# Editing a nanobody against an HPr family phosphocarrier protein

The surface this nanobody covers is a hydrophobic stretch of helix, bordered by more polar loop and strand residues, on an HPr family phosphocarrier protein from a Eubacteriaceae bacterium. Every structure and binding outcome described here is computed, not measured.

Target: MIQQKTRVGVEGGLHGKVASALVELASKCKSEIHIQKEHATINAKSIIGVMILNVKEGDEVLVQIDGIDEAKAMSSILSLLSGEDEVN

Starting nanobody: QVQLVESGGGLVQAGGSLRLSCAVSGRTSNIVYLGWFRQAPGKEREFVATIIEIFDELLYADSVKGRFTISRDTAKNMVFLQMNSLKIEDTALYYCAVEVSPKKSDSVSLSYYAYWGQGTQVTVSS

Backbone model:
């Protein structure tokens, strides 16, 4: 299992299309994926979980991944959260 | 498979109170999140309050902390939102939402399923 802090670079934060894209990406991974902001931890495969975290551009989050594809999943999740990728 | 029926909305003066109710029926054994969201005209749906099952925690949006209280009656499968000190900015269509996790022995990627009610209108006047 691995953990990484990152600052969210996507315009508008984890809402709308970006939230849906994150959930779709996470759901394709075999690993368990959790995101923590402040006092709340949610499952990244859950659209409601991502919405309740209320992540805005510039927020710092902790990404926690545990599974067989954890390294690959972490790379993909961090790329999306940084704002480098367009929504698929 | 999950049905949600909200009630309790209406017109209220600023400073007033309302209590929203949500009846949850159908297959509820794998609930991971349940709570309330709202959408004002021209805005995106936003989080209001939720119960996070796996942590037995209550979480509130900053804009409603100290004014709104979420609760549930597990025996009756009801979720409530007590809204006090209402402001004009609280005017919105309020949605009850539930998300369940599937339980499967299959090693294939598993998706959560979100269910939403049709909403109940809350209108706060000055």

Numbering runs sequentially along each chain, not by an antibody scheme. At the start, binder Tyr33, Phe37, Phe47, Thr50, Ile52, Ala114 and Trp116 together cover the target helix around Ile48, Met51 and Ile52. From the binder's CDR3 loop, Glu99 and Tyr112 meet the area around target Ser46, and Ser109 hydrogen-bonds to the backbone of target Ser27. Each trial edits the working design, the best so far, and is compared with it.

## Trial 1: F55Y

What does adding a hydroxyl to Phe55 in CDR2 do?

Prediction: Affinity stays about the same. Phe55 only grazes target Thr41, and tyrosine finds no lasting partner. Binder Ile52 loses contact with target Ile52, at no evident cost. The edit is dropped.

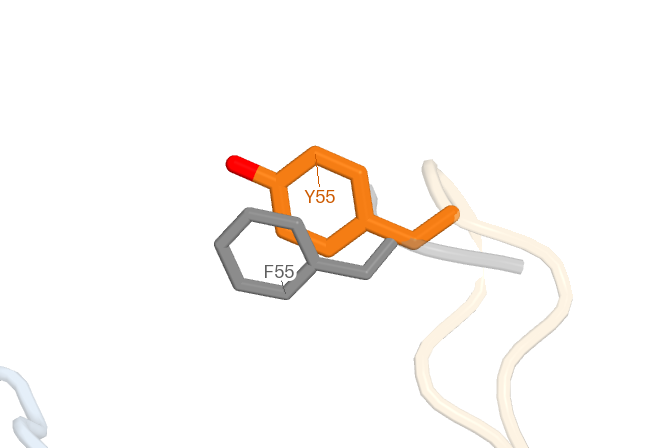
F55Y, with the old side chain gray and the new one orange; target residues, blue in these close-ups, are too distant to appear. Only one of the repeated predictions is pictured each time, with dashes for its possible hydrogen bonds; the text goes by what most predictions agree on, which may be fewer bonds.

## Trial 2: F55L

And if the same ring gives way to leucine?

Prediction: The modelled interaction gets stronger, and F55L joins the working design. Like tyrosine, leucine has no steady target contact. Elsewhere, binder Glu44 settles against target Gly16, while binder Ile52 and Ala114 leave target Ile52 and Ile48, respectively. The benefit may be indirect, as these contacts do not clearly explain it.

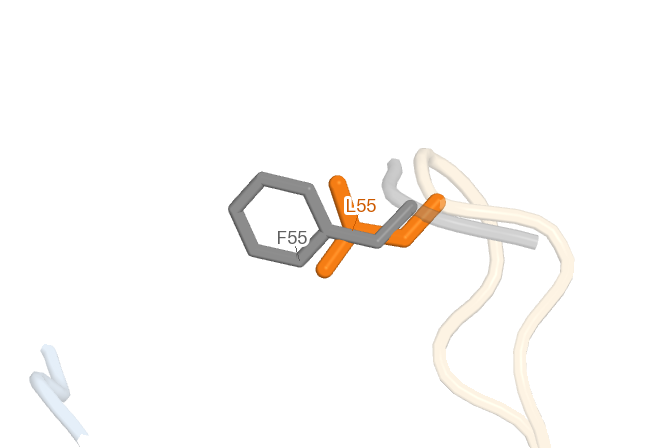
F55L, with no target residue close enough to draw.

## Trial 3: V108D

How does a negative charge fare in place of Val108 in CDR3?

Prediction: Affinity is essentially unchanged. Neither residue keeps hold of the target, so the charge probably faces solvent. Val108 stays.

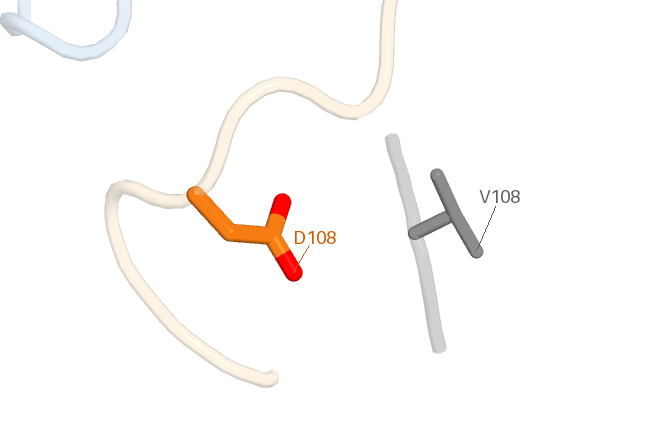
V108D, with no target residue nearby.

## Trial 4: Y112F

What happens when Tyr112 in CDR3 loses its hydroxyl?

Prediction: The modelled interaction holds roughly level. Phenylalanine still lies against target Asn43, Lys45 and Ser46, but lacks tyrosine's hydrogen bond to Asn43. Binder Glu44 also leaves target Gly16. Neither loss appears to matter much, and Tyr112 is kept.

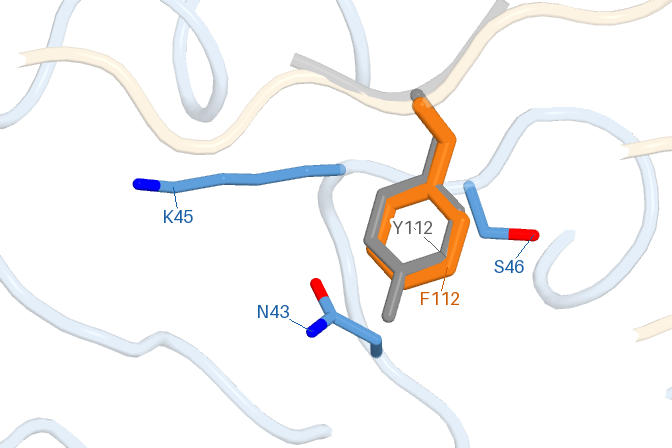
Y112F beside target Asn43, Lys45 and Ser46.

## Trial 5: Y112L

What if position 112 takes leucine, hydrophobic but not aromatic?

Prediction: Affinity decreases. Leucine touches only target Ser46, giving up Asn43 and Lys45. Since phenylalanine is tolerated, the reach and flat face of a ring seem more important than hydrophobicity alone. Tyr112 stays.

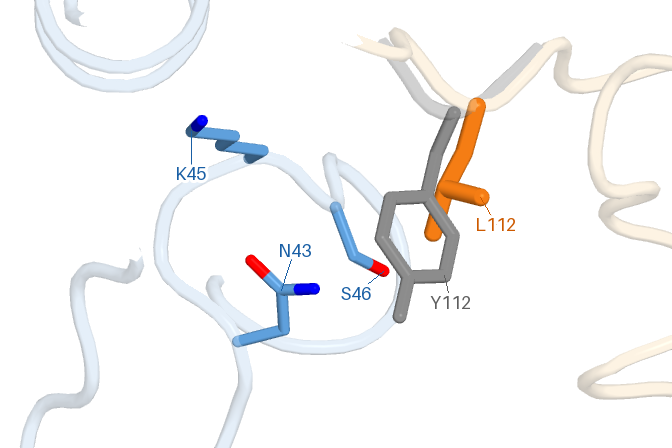
Y112L with target Asn43, Lys45 and Ser46.

## Trial 6: E99P

What does proline do in place of Glu99, at the start of CDR3?

Prediction: The modelled interaction gets much weaker, and no reliable binding pose emerges. Glu99 rests against target Ser46 and Ile48 and hydrogen-bonds to Ser46 and the backbone of Ile47 and Ile48. Its carboxylate likely caps the start of the target helix, where backbone NH groups need acceptors. Proline offers no such group and is discarded.

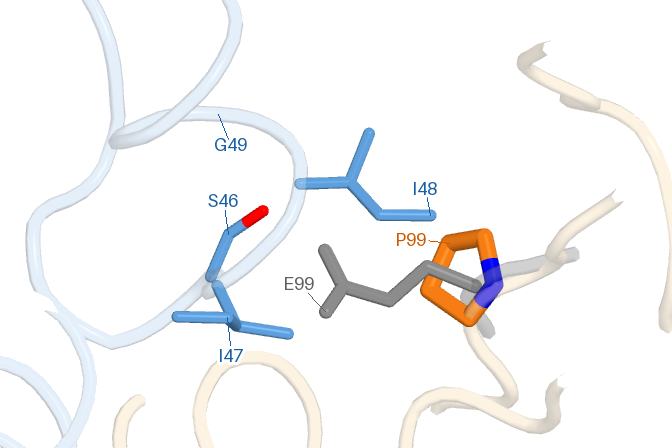
E99P with target Ser46, Ile47, Ile48 and Gly49.

## Trial 7: Y112S

How does the small, polar serine compare with Tyr112?

Prediction: Affinity falls, so tyrosine remains. Serine makes no lasting contact with target Asn43, Lys45 or Ser46. Binder Glu99 also loses its packing against target Ser46 and Ile48 and its bond to the Ile47 backbone, suggesting that the ring helps steady the glutamate.

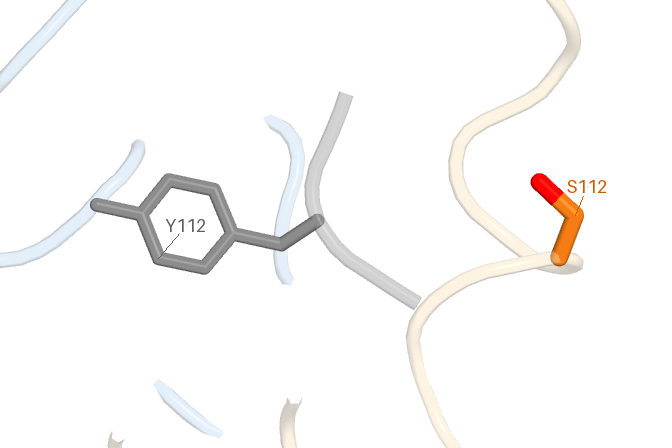
Y112S, with no target residue within drawing range.

## Trial 8: Y33H

What follows from putting histidine at Tyr33 in CDR1?

Prediction: The modelled interaction weakens, and the pose becomes uncertain. Tyr33 covers target Ile48, Gly49 and Ile52, where glycine's lack of a side chain leaves room for a broad ring. The smaller, more polar histidine probably suits this surface less well. Tyr33 is retained.

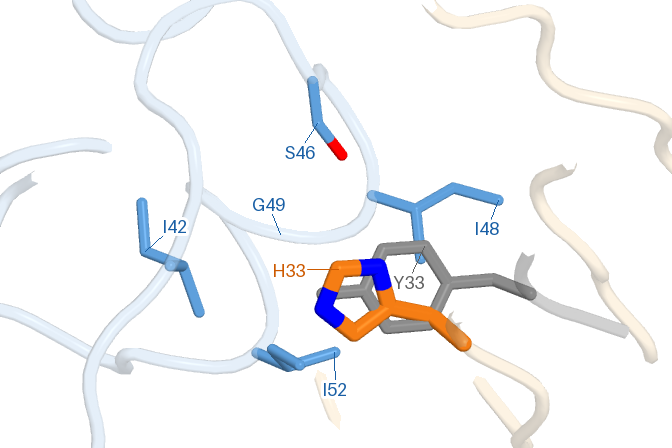
Y33H with target Ile42, Ser46, Ile48, Gly49 and Ile52.

## Trial 9: L110D

What does aspartate do in place of Leu110 in CDR3?

Prediction: Affinity hardly moves. Both residues merely brush target Lys45, and the opposite charges form no steady salt bridge. The edit is not kept.

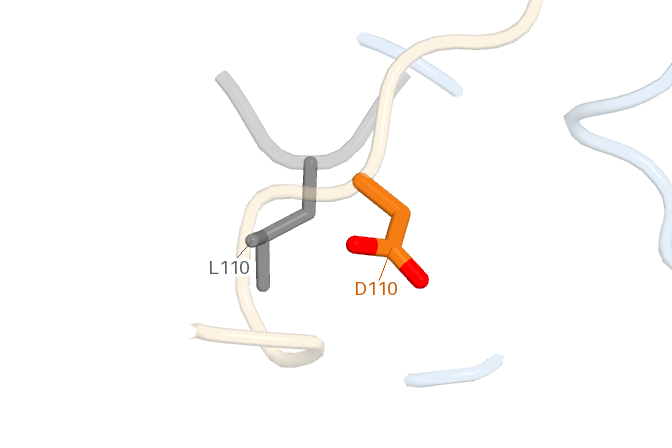
L110D, with no target residue close enough to show.

## Trial 10: Y33N

How does asparagine fare at position 33?

Prediction: Affinity decreases sharply, and the model cannot place the binder with confidence. A short, polar amide presumably cannot replace the ring's cover over target Ile48, Gly49 and Ile52. Tyr33 stays.

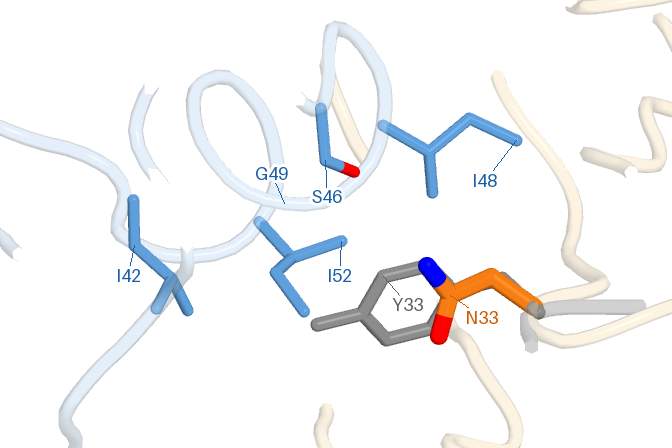
Y33N with target Ile42, Ser46, Ile48, Gly49 and Ile52.

## Trial 11: S105A

What is the effect of removing the hydroxyl from Ser105 in CDR3?

Prediction: The modelled interaction is about as strong as before. Neither serine nor alanine engages the target steadily. Binder Glu44 slips off target Gly16, again with little consequence. Ser105 remains.

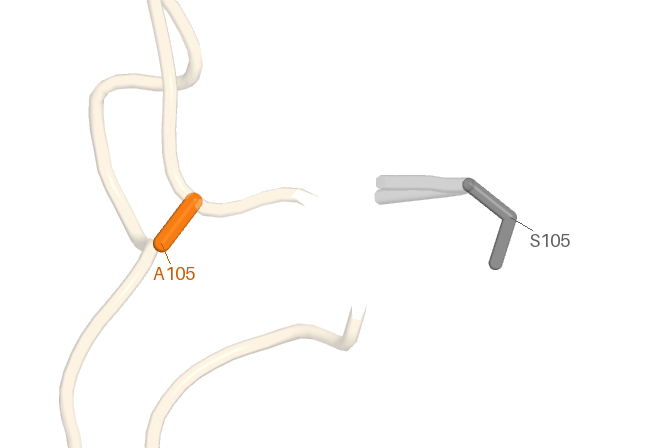
S105A, with no target residue nearby.

## Trial 12: Y33R

What about the long, positively charged arginine at position 33?

Prediction: The modelled interaction becomes far weaker, with no dependable pose. Arginine has length, but would bring a charge to the nonpolar patch of target Ile48, Gly49 and Ile52, which is probably costly. The working design keeps Tyr33.

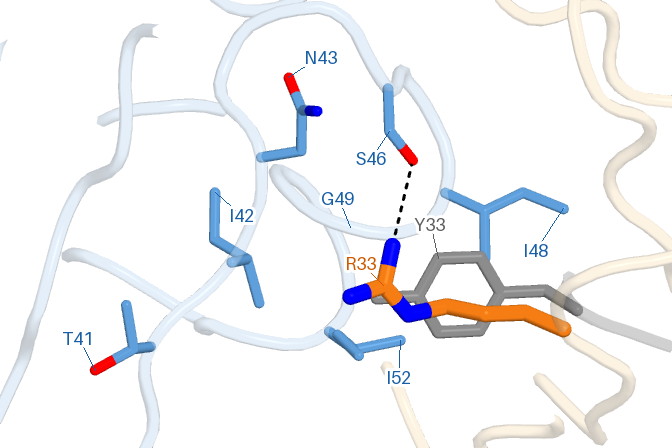
Y33R with target residues including Asn43, Ile48, Gly49 and Ile52.

## Trial 13: I52D

What happens when the binder's Ile52, in CDR2, becomes aspartate?

Prediction: Affinity increases, and I52D is carried forward alongside F55L. The isoleucine has had no steady target contact since trial 2, and aspartate makes none either. Replacing an unused hydrophobic group may help the loop, but contacts do not account for the gain.

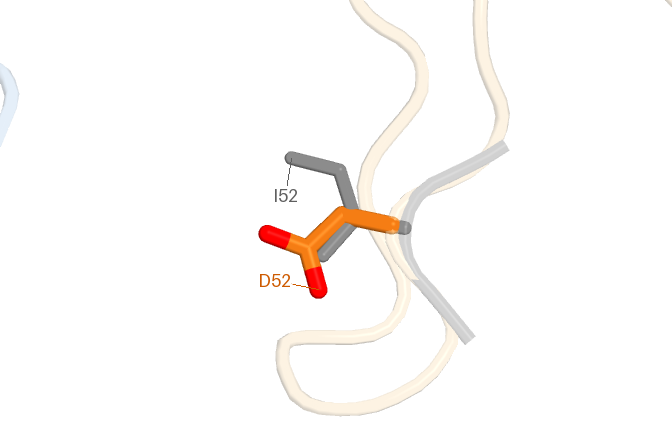
I52D on the binder, with no target residue close enough to draw.

## Trial 14: T50D

What does aspartate do at nearby Thr50 in CDR2?

Prediction: Affinity drops steeply, so Thr50 stays. Both side chains sit against target Ile52, but aspartate presses a charge onto that hydrocarbon surface. Unlike the aspartate in trial 13, it probably has to shed water without gaining a polar partner.

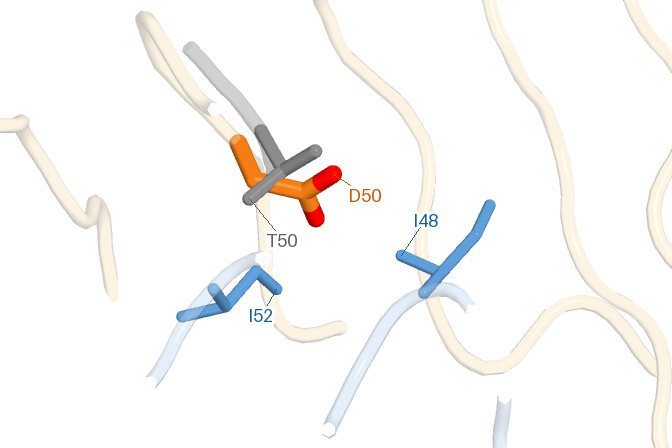
T50D beside target Ile48 and Ile52.

## Trial 15: E99M

How does methionine, similar in length but uncharged, compare with Glu99?

Prediction: The modelled interaction weakens greatly, leaving no trustworthy pose. Methionine cannot reproduce the carboxylate's hydrogen bonds to target Ser46 and the Ile47 and Ile48 backbone, so filling the space is apparently not enough. Glu99 is kept.

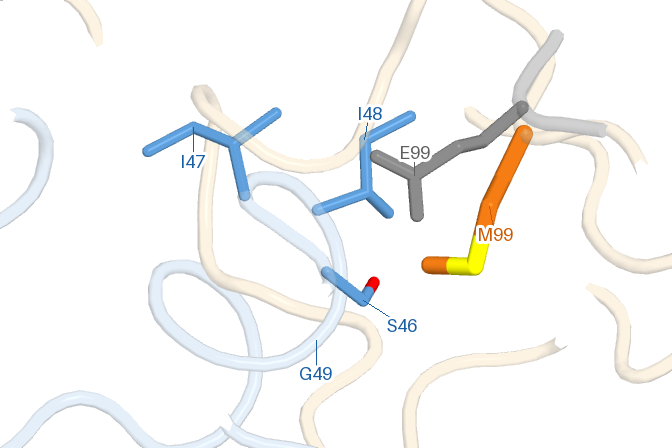
E99M with target Ser46, Ile47, Ile48 and Gly49.

## Trial 16: E99T

And threonine, which can form hydrogen bonds, at position 99?

Prediction: Affinity decreases by a wide margin, and the binder's placement is unresolved. Threonine is neutral and probably too short to reach the target backbone at Ile47 and Ile48. With proline and methionine, this points to a need for both reach and a strong acceptor. Glu99 remains.

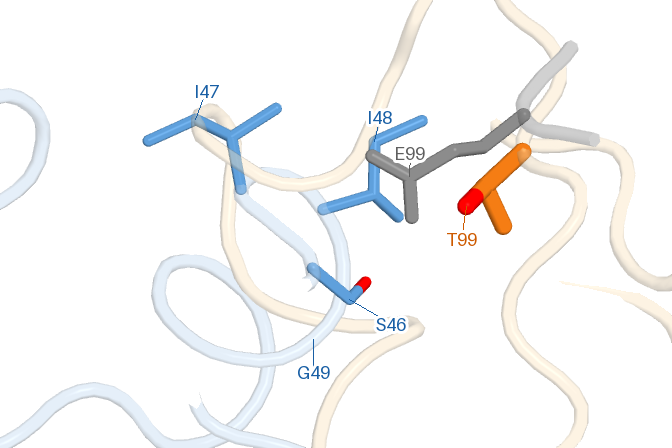
E99T with target Ser46, Ile47, Ile48 and Gly49.

## Trial 17: Y33F

What happens when Tyr33 keeps its ring and loses its hydroxyl?

Prediction: The modelled interaction gets weaker, and tyrosine stays. Phenylalanine preserves the contacts with target Ile48, Gly49 and Ile52, so they do not explain the decline. The hydroxyl seems to contribute here, unlike at position 112, although it shows no hydrogen bond to the target.

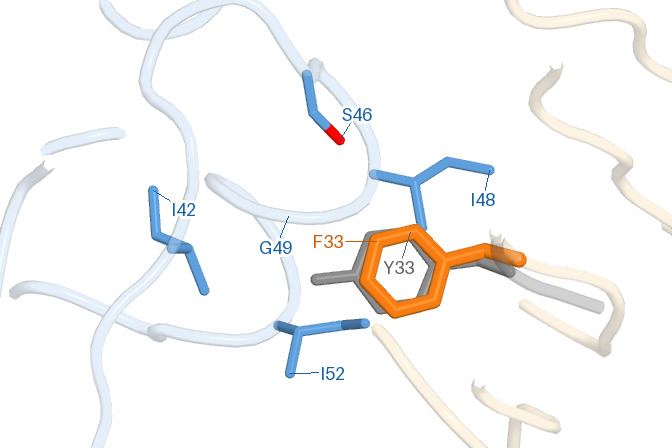
Y33F with target Ile42, Ser46, Ile48, Gly49 and Ile52.

## Trial 18: S109T

What does adding a methyl group to Ser109 in CDR3 do?

Prediction: Affinity rises, and S109T enters the working design. By now Ser109 has no steady target contact, whereas threonine nestles against target Ser31 and Glu32 and hydrogen-bonds to Lys45. Its branched side chain may add packing while holding the loop in position for that bond.

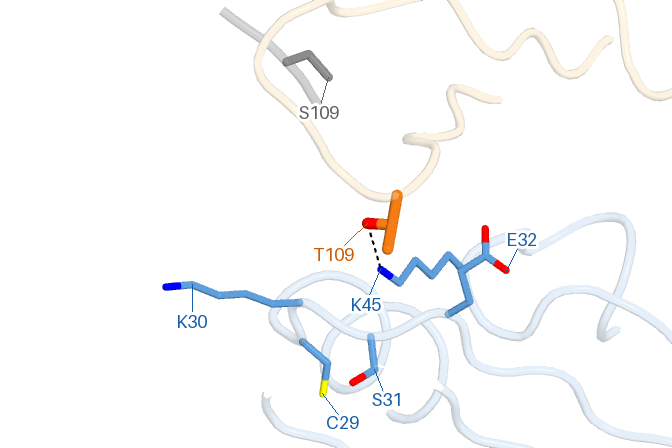
S109T with target Cys29, Lys30, Ser31, Glu32 and Lys45.

## Trial 19: L110D

How does L110D fare with I52D and S109T in place?

Prediction: The modelled interaction weakens, so Leu110 is retained. Leucine skims target Lys45, while aspartate skims target Ser27 instead, and binder Thr109 loses its contacts with target Ser31, Glu32 and Lys45. An edit that was neutral in trial 9 now appears to disturb its neighbor's hold.

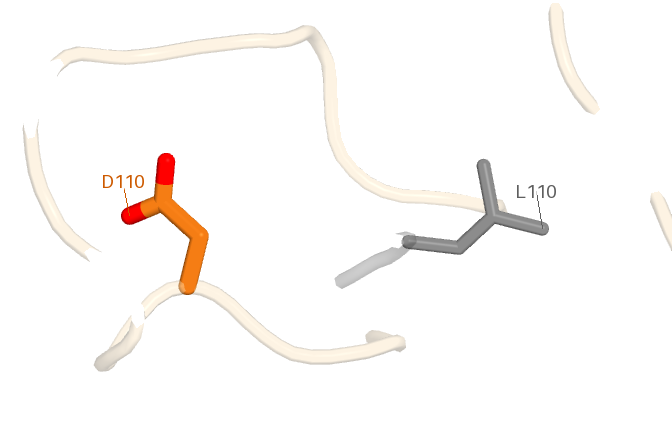
L110D, with no target residue near enough to appear.

## The resulting design: F55L/I52D/S109T

The best design overall carries F55L/I52D/S109T. Its predicted affinity is far higher than at the start, though the modelled interface is only moderately confident.

Final nanobody: QVQLVESGGGLVQAGGSLRLSCAVSGRTSNIVYLGWFRQAPGKEREFVATIDEILDELLYADSVKGRFTISRDTAKNMVFLQMNSLKIEDTALYYCAVEVSPKKSDSVTLSYYAYWGQGTQVTVSS

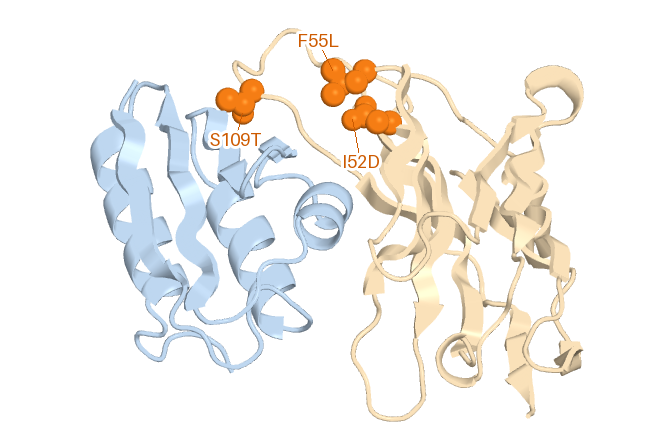
The whole complex, with the target pale blue, the binder pale orange and the side chains changed by F55L/I52D/S109T as orange spheres.

## What this target wants from a binder

The predictions favor a largely nonpolar cover over the target helix. Binder Tyr33 lies across target Ile48, Gly49 and Ile52, and outperforms every replacement tried. Binder Phe47, Thr50 and Leu59 also meet target Ile52, while binder Phe37 and Trp116 cover target Ile48 and Met51. Binder Arg45 and Glu44 touch target Met51 and His15, respectively. Of these positions, only 33 and 50 are tested.

At the start of the helix, the models favor glutamate at binder position 99, bonded to target Ser46 and the backbone just beyond it. They also favor an aromatic ring at 112 against target Asn43, Lys45 and Ser46, and threonine at 109 beside target Ser31, Glu32 and Lys45. Leucine at 55 and aspartate at 52 improve predicted affinity without steady contacts of their own.

The predictions argue against charged or small polar side chains at binder position 33, aspartate at 50, and losing the carboxylate at 99 or the ring at 112. Once Thr109 is in place, they also disfavor aspartate at 110.